# Side-chain requirements of a nanobody against a phage head-tail adapter protein

The surface covered by the nanobody, on a phage head-tail adapter protein from Sphingobium, comprised a helix near the N-terminus and the neighbouring strands and loops. All structures and binding effects described here were computed, and none was measured.

Target sequence: MGMPVADLAAIHAAFADPVVYTGAGLTAAPLTAICSDVPADAFLGAGATARHISFEFRASDLPSAPGKGDIIVHDGVNWSVIDIVRRRDIAAWSLSVEKAL

Starting nanobody: QVQLQESGGGLVQPGGSLRLSCAASGRTVSNDYMSWFRQAPGKEREFVAVAKPRGRPPFYADSVQGRFTVSRDDAKNTVYLQMNSLKPEDTAVYYCAILLFRPSDGEGFYWGQGTQVTVSA

Predicted complex (target, then binder):
Amino acid sequence: MGMPVADLAAIHAAFADPVVYTGAGLTAAPLTAICSDVPADAFLGAGATARHISFEFRASDLPSAPGKGDIIVHDGVNWSVIDIVRRRDIAAWSLSVEKAL
Amino acid sequence: QVQLQESGGGLVQPGGSLRLSCAASGRTVSNDYMSWFRQAPGKEREFVAVAKPRGRPPFYADSVQGRFTVSRDDAKNTVYLQMNSLKPEDTAVYYCAILLFRPSDGEGFYWGQGTQVTVSA
Repeated sequence: MGMPVADLAAIHAAFADPVVYTGAGLTAAPLTAICSDVPADAFLGAGATARHISFEFRASDLPSAPGKGDIIVHDGVNWSVIDIVRRRDIAAWSLSVEKAL
Repeated sequence: QVQLQESGGGLVQPGGSLRLSCAASGRTVSNDYMSWFRQAPGKEREFVAVAKPRGRPPFYADSVQGRFTVSRDDAKNTVYLQMNSLKPEDTAVYYCAILLFRPSDGEGFYWGQGTQVTVSA
């Protein structure tokens, strides 16, 4: 049971939050991204205690590929990109992050 | 392990109301995006509504905007869908879902079992 592909824009509108993005040719650009905040054990297996946070951006919203060290501001918290996955199946970038200093 | 149990479905006349519930166990859902989807016979599953965490406003599909209200009670680990002014085209199995990112084997959502809603004269 998967999500319908025809509803990608509607799913983004429903689940995405406002963010501010710096990187990929953008400076402090207002975008929207789906934020996932899961315990690391759901991502890294049983016994992990750290949380794993990621942001999913529509590929069409970024003028070029995102890079490690790009900055995402969400709910007043600055996040730095540490891992990048291209999700061609949903026309998106999935960006794993850590808090920026 | 999370489990989602929907309830409150049934048969109702057009113009009627139903309230669906989705009780979660095995996970505290207060930080989760709790959502409702529905699937009519012969159609693909479609988004209905999402109750966002941390007081963010809910979001609705255009087809239900103004008629359906999603809410959550985090103390009861439960999300609700109040459905008013029901129409025959609202007939479907309604599924509760939690947005997960990159589960070890999944599609990004965890799904409940569903509850049937039938709107018929």

Residues were numbered sequentially along each chain, without an antibody numbering scheme. In the starting model, binder side chains from the framework and all three CDRs surrounded the target's helical Phe15, while binder Arg56 formed salt bridges with target Asp17 and Asp75. Each round altered the template, meaning the best design up to that point, and was compared with it.

## Arg54His

After Arg54His, the binder was predicted to bind more tightly. Arg54, in CDR2, had only grazed target His74 and Asp75, and the smaller histidine made no consistent contact. Binder Asn31 came to rest against target Asp37, so the benefit may have been indirect. The variant became the template.

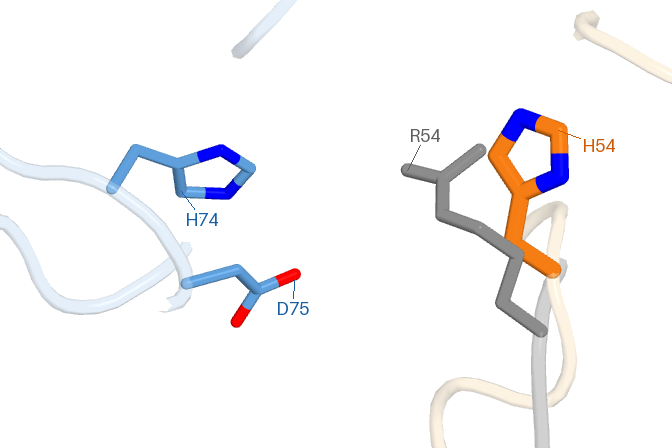
Arg54His is shown near target His74 and Asp75, with the old side chain gray, the new one orange and target residues blue. The close-ups each come from a single predicted structure, whose polar contacts are dashed; the text goes by what most predictions agree on, which may be fewer bonds.

## Ser35Tyr + Phe59Leu

For Ser35Tyr + Phe59Leu, predicted binding moved sharply downward. Ser35 in CDR1 had lain against target Phe15, and Phe59 in CDR2 against Ala13 and Ala14. The variant could not be placed reliably and was discarded. A bulky tyrosine may have crowded Phe15, although neither substitution was tested alone.

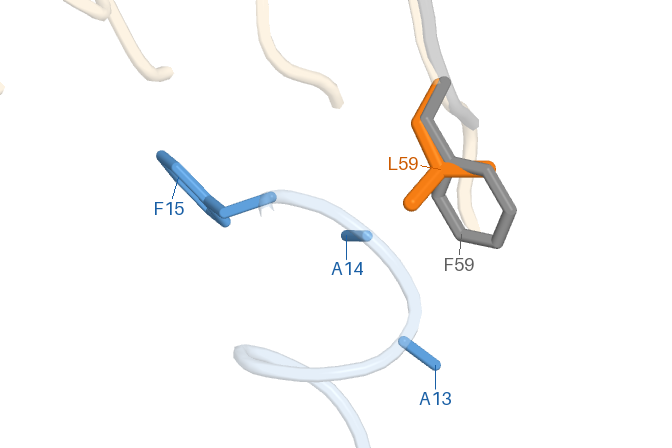
Phe59Leu is shown beside target Ala13, Ala14 and Phe15, with the variant superposed on the earlier design's pose.

## Arg27Tyr + Arg56Trp

Arg27Tyr + Arg56Trp made predicted binding weaker. Arg27 in CDR1 had merely brushed target Val38, whereas Arg56 in CDR2 had formed a salt bridge with Asp17, which a neutral tryptophan could not replace. That loss was a plausible cause, but the paired substitutions and an uncertain pose left the question open. The template was retained.

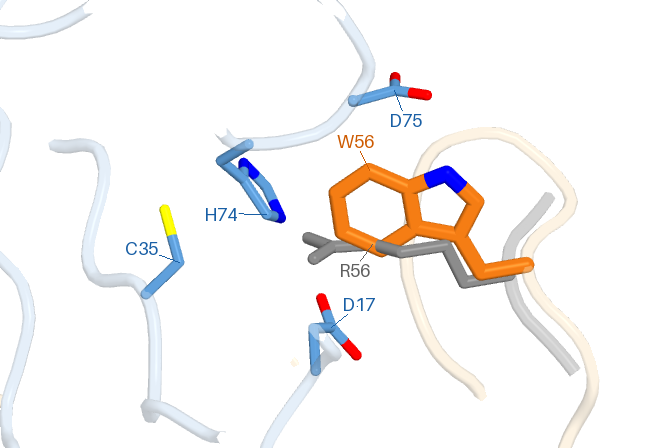
Arg56Trp is shown with target Asp17, Cys35, His74 and Asp75.

## Phe101Leu + Gly106Gln

Against the template, the Phe101Leu + Gly106Gln variant was expected to bind more weakly, and it was dropped. In CDR3, Phe101 had covered target Ile34 and Ser36, while Gly106 lay at the fringe near Arg87. No dependable pose emerged. Leucine may have covered the strand less fully, or glutamine may have restricted the loop.

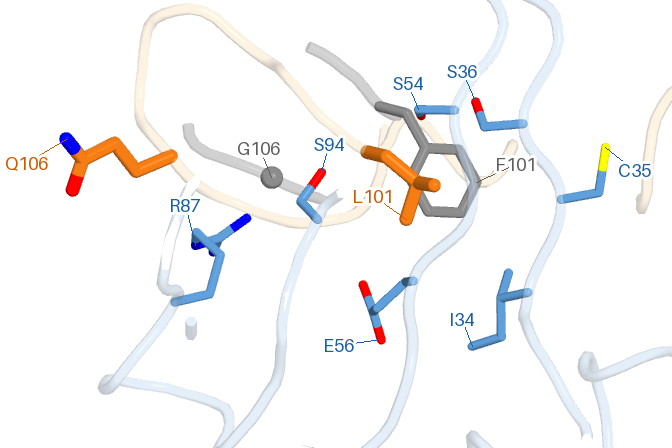
Phe101Leu + Gly106Gln is shown with target residues including Ile34, Cys35, Ser36 and Arg87.

## Glu107Val

Glu107Val probably left the binder holding the target less tightly, according to the prediction, and was not kept. This CDR3 glutamate had made only glancing contact with target Arg87, and the variant's placement was uncertain. Valine may have removed a loose electrostatic attraction, though so faint a contact explained little.

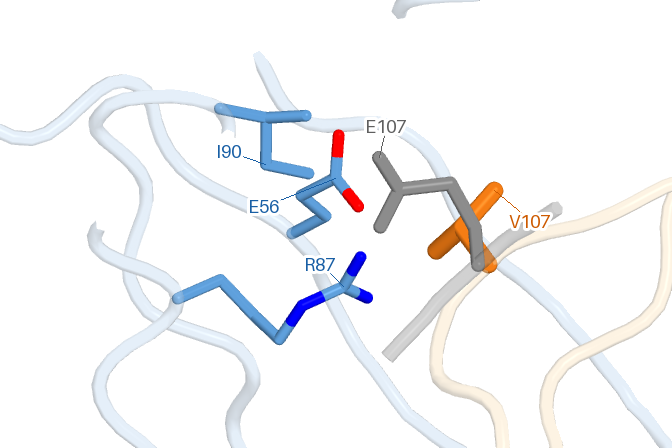
Glu107Val is shown with target Glu56, Arg87 and Ile90.

## Asn31Asp

What Asn31Asp did to predicted binding was improve it greatly. In CDR1, Asn31 had rested against target Asp37; the aspartate instead met Val38 and formed a salt bridge with Arg51. Binder Tyr33 also gained contact with target Cys35. Because the two side chains are almost the same size, the new charge pair was the likely source of the gain. The substitution was carried forward.

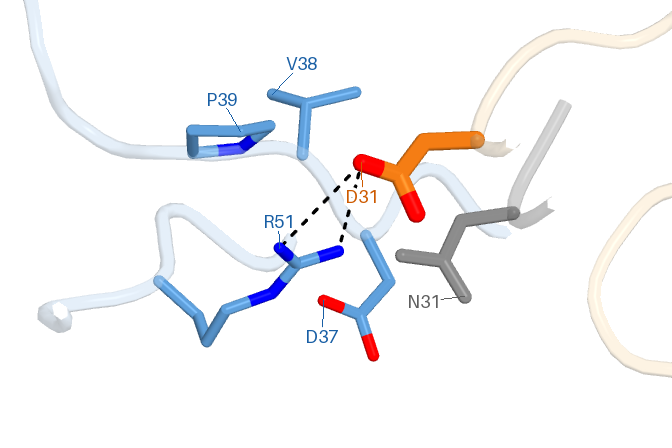
Asn31Asp is shown with target Asp37, Val38, Pro39 and Arg51.

## Arg102Gln + Gly108Leu

After Arg102Gln + Gly108Leu, tighter binding was predicted, and both substitutions entered the template. Neither CDR3 position had held a consistent contact in the preceding model. Leu108 now lay against target Leu8, Gln102 grazed Arg87, and binder Phe101 reached target Cys35. Both the hydrophobic leucine pairing and the removal of a positive charge near Arg87 could have helped, and their contributions were not separated.

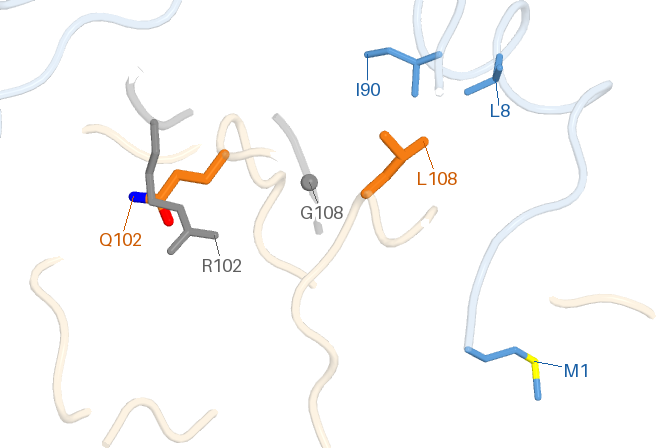
Arg102Gln + Gly108Leu is shown with target Met1, Leu8 and Ile90.

## Asp31Ser + Ser104Phe

With Asp31Ser + Ser104Phe, computed binding declined, and the template stood. Ser31 hydrogen-bonded to target Arg51 and the Asp37 backbone but could not preserve the salt bridge. Phe104 in CDR3 remained peripheral, skimming Arg87 and Asp89. Binder Phe37 and Phe109 also lost target Met3, and binder Trp111 lost its hydrogen bond to the Met1 backbone. The result was consistent with a need for charge at position 31, without isolating it.

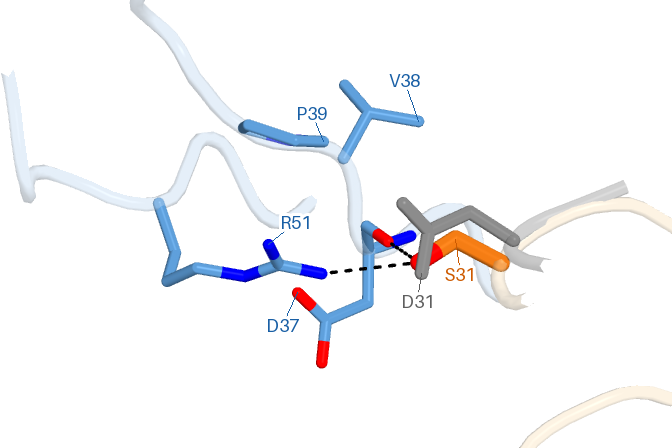
Asp31Ser is shown with target Asp37, Val38, Pro39 and Arg51.

## Lys52Arg

Lys52Arg weakened predicted binding and was set aside. Lys52 in CDR2 had touched target Phe15, hydrogen-bonded to the backbone of Ala14, Phe15 and Ala16, and paired with Asp17. Arginine kept only the salt bridge. Charge alone therefore seemed insufficient: the compact lysine tip probably fitted the backbone carbonyls in a way that a broad, flat guanidinium group could not.

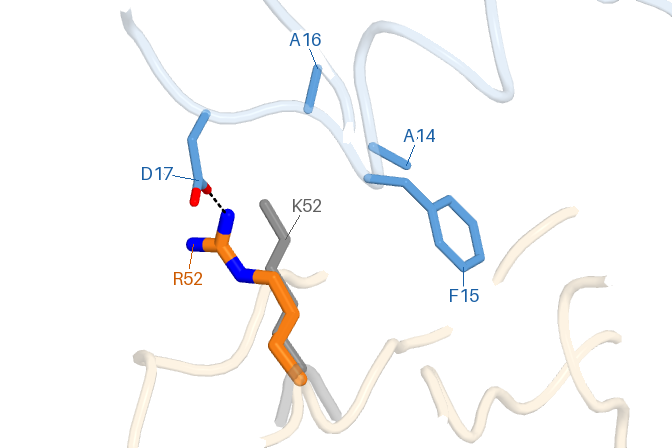
Lys52Arg is shown with target Ala14, Phe15, Ala16 and Asp17.

## Phe59Asn

The Phe59Asn variant and the template were predicted to bind about equally, so the template remained. Asparagine exchanged the ring's contact with target Ala14 for a hydrogen bond to that residue's backbone, while binder Lys52 lost its own bond there. Binder Phe37 shifted from target Met3 to Phe15, and the Trp111 bond to Met1 disappeared. These gains and losses apparently balanced.

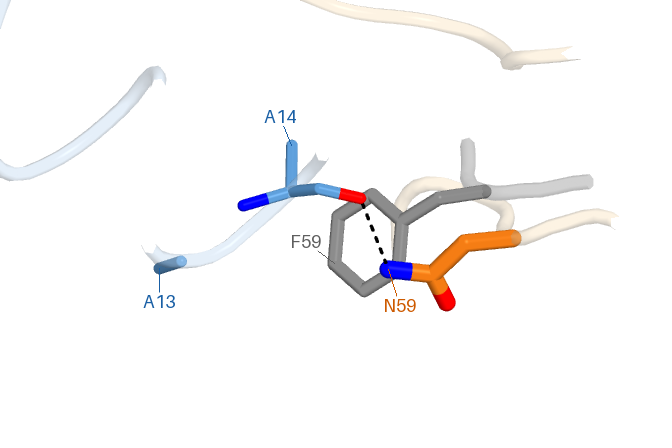
Phe59Asn is shown beside target Ala13 and Ala14.

## Tyr33Met

Tyr33Met left the binder with a much weaker predicted hold and was rejected. Tyr33 in CDR1 had spanned target Phe15, Ile34 and Cys35, and hydrogen-bonded to the Cys35 backbone. Methionine kept only the Phe15 contact. Lacking both ring and hydroxyl, it seemed unable to link the helix to the strand.

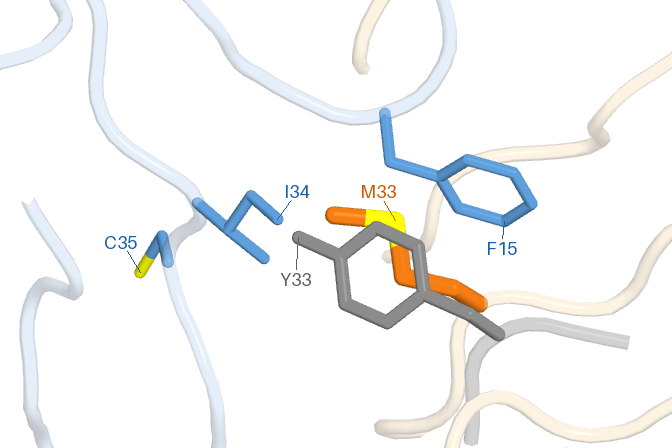
Tyr33Met is shown with target Phe15, Ile34 and Cys35.

## Pro103Asn

Pro103Asn did essentially nothing to predicted binding and was not adopted. The CDR3 proline had brushed target Arg87, and asparagine brushed both Arg87 and Asp89, as might be expected of a tolerant edge position. The bond from binder Trp111 to target Met1 was again lost without evident cost.

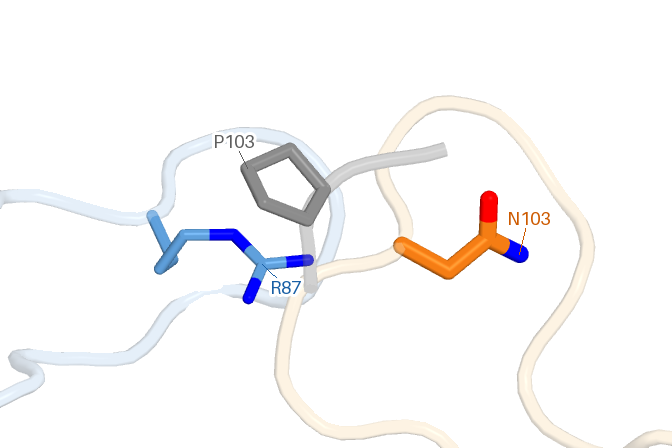
Pro103Asn is shown near target Arg87.

## Gln102Tyr

After Gln102Tyr, the binder was expected to bind much as before, and glutamine was kept. The larger ring extended a light contact with target Arg87 to Ser54 and Ser94 without settling against any of them. Binder Phe37, Phe109 and Trp111 lost their contacts with target Met3 and Met1, suggesting that these N-terminal interactions contributed little.

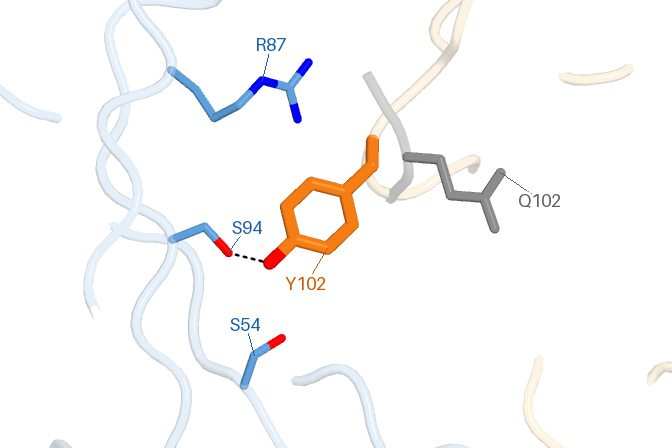
Gln102Tyr is shown with target Ser54, Arg87 and Ser94.

## Asp31Val + Tyr33Ile

For Asp31Val + Tyr33Ile, predicted binding fell steeply, and the pair was discarded. The variant had no trustworthy pose, but these branched hydrocarbon side chains could supply neither the salt bridge to target Arg51 nor the hydrogen bond to Cys35. Either loss, or both, may have been responsible.

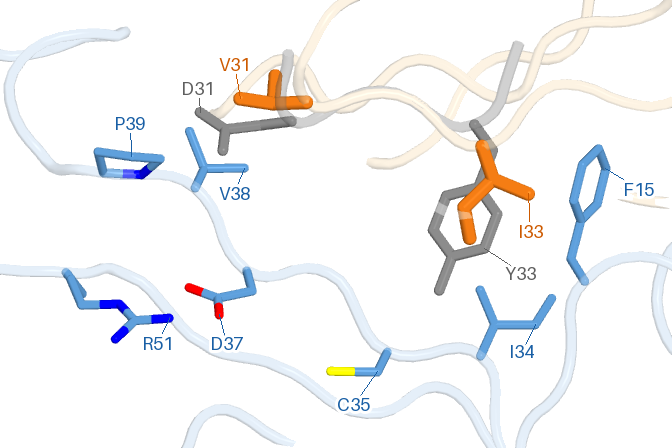
Asp31Val + Tyr33Ile is shown with target residues including Phe15, Cys35, Val38 and Arg51.

## Gly106Ser

Gly106Ser made no appreciable difference to computed binding, and the template was unchanged. The CDR3 glycine had grazed target Gly2, and serine made no lasting contact. A small polar side chain thus appeared tolerable here.

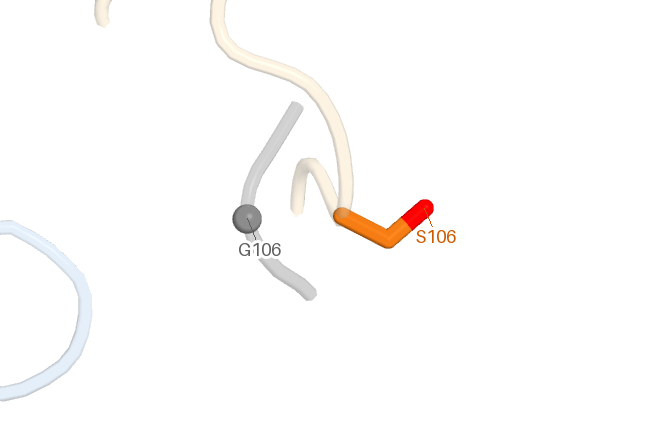
Gly106Ser is shown with the old binder superposed on the new pose and no target residue near enough to draw.

## Asp31Asn + Leu108Asn

Relative to the template, the Asp31Asn + Leu108Asn variant was predicted to bind far more weakly and was not kept. It could not be positioned with confidence. One substitution removed the charge facing target Arg51, reversing an earlier large gain, and the other put a polar amide where leucine had met Leu8. The cost of the second alone remained unknown.

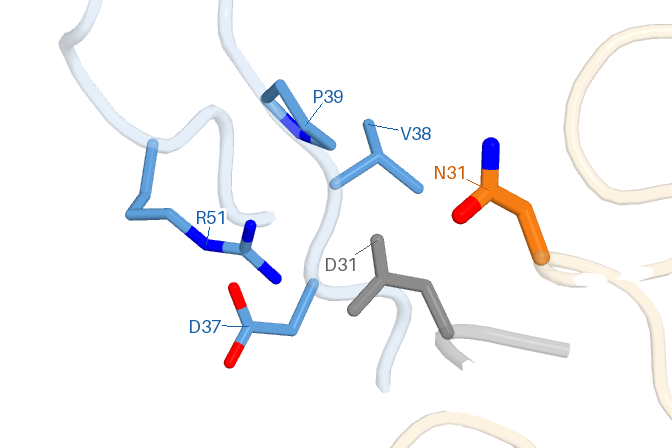
Asp31Asn is shown with target Asp37, Val38, Pro39 and Arg51.

## Val50Ile

Val50Ile probably left the binder far less tightly bound, judging by the model, and valine was retained. Both side chains at this CDR2 position touched target Phe15. The only contact lost, from binder Trp111 to target Met1, had also vanished in neutral rounds, so the contacts did not explain the decline. The extra carbon may have crowded a close-fitting site.

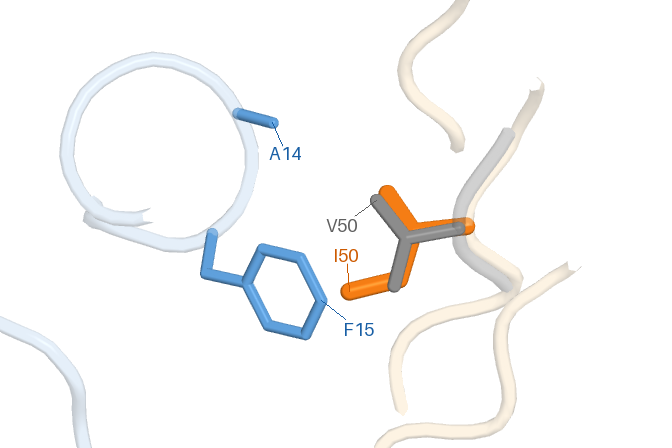
Val50Ile is shown beside target Ala14 and Phe15.

## The final design

The best design carried Asn31Asp + Arg54His + Arg102Gln + Gly108Leu. It was predicted to bind far better than the starting nanobody, through a confidently modelled interface in which His54 now touched target Asp37.

Final nanobody: QVQLQESGGGLVQPGGSLRLSCAASGRTVSDDYMSWFRQAPGKEREFVAVAKPHGRPPFYADSVQGRFTVSRDDAKNTVYLQMNSLKPEDTAVYYCAILLFQPSDGELFYWGQGTQVTVSA

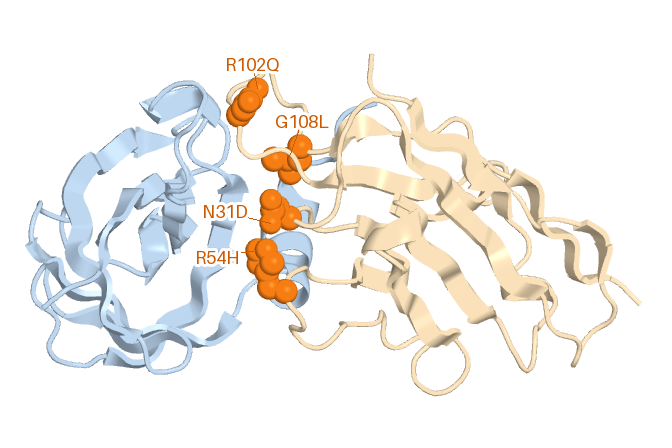
The final complex is shown with the target pale blue, the binder pale orange and the side chains that differ from the start as orange spheres.

## What the target asked of a binder

The predictions favored a close, largely hydrophobic enclosure of target Phe15, formed by binder Tyr33, Ser35, Phe47, Val50, Leu99 and Phe109. Around it, they favored aspartate at binder position 31 facing target Arg51, tyrosine at 33 reaching the Cys35 backbone, and lysine at 52 engaging both Asp17 and the adjacent backbone. Histidine was preferred to arginine at 54, and glutamate to valine at 107. Support for binder Arg56 near the target's aspartates, Phe101 over the strand and Leu108 against target Leu8 came only from paired substitutions and was less certain.

Binder positions 59, 102, 103 and 106 each tolerated a replacement without predicted gain. The changes to avoid, on these models, were extra bulk at 50 and possibly 35, removal of the charge at 31, an aliphatic side chain at 33, and arginine in place of lysine at 52.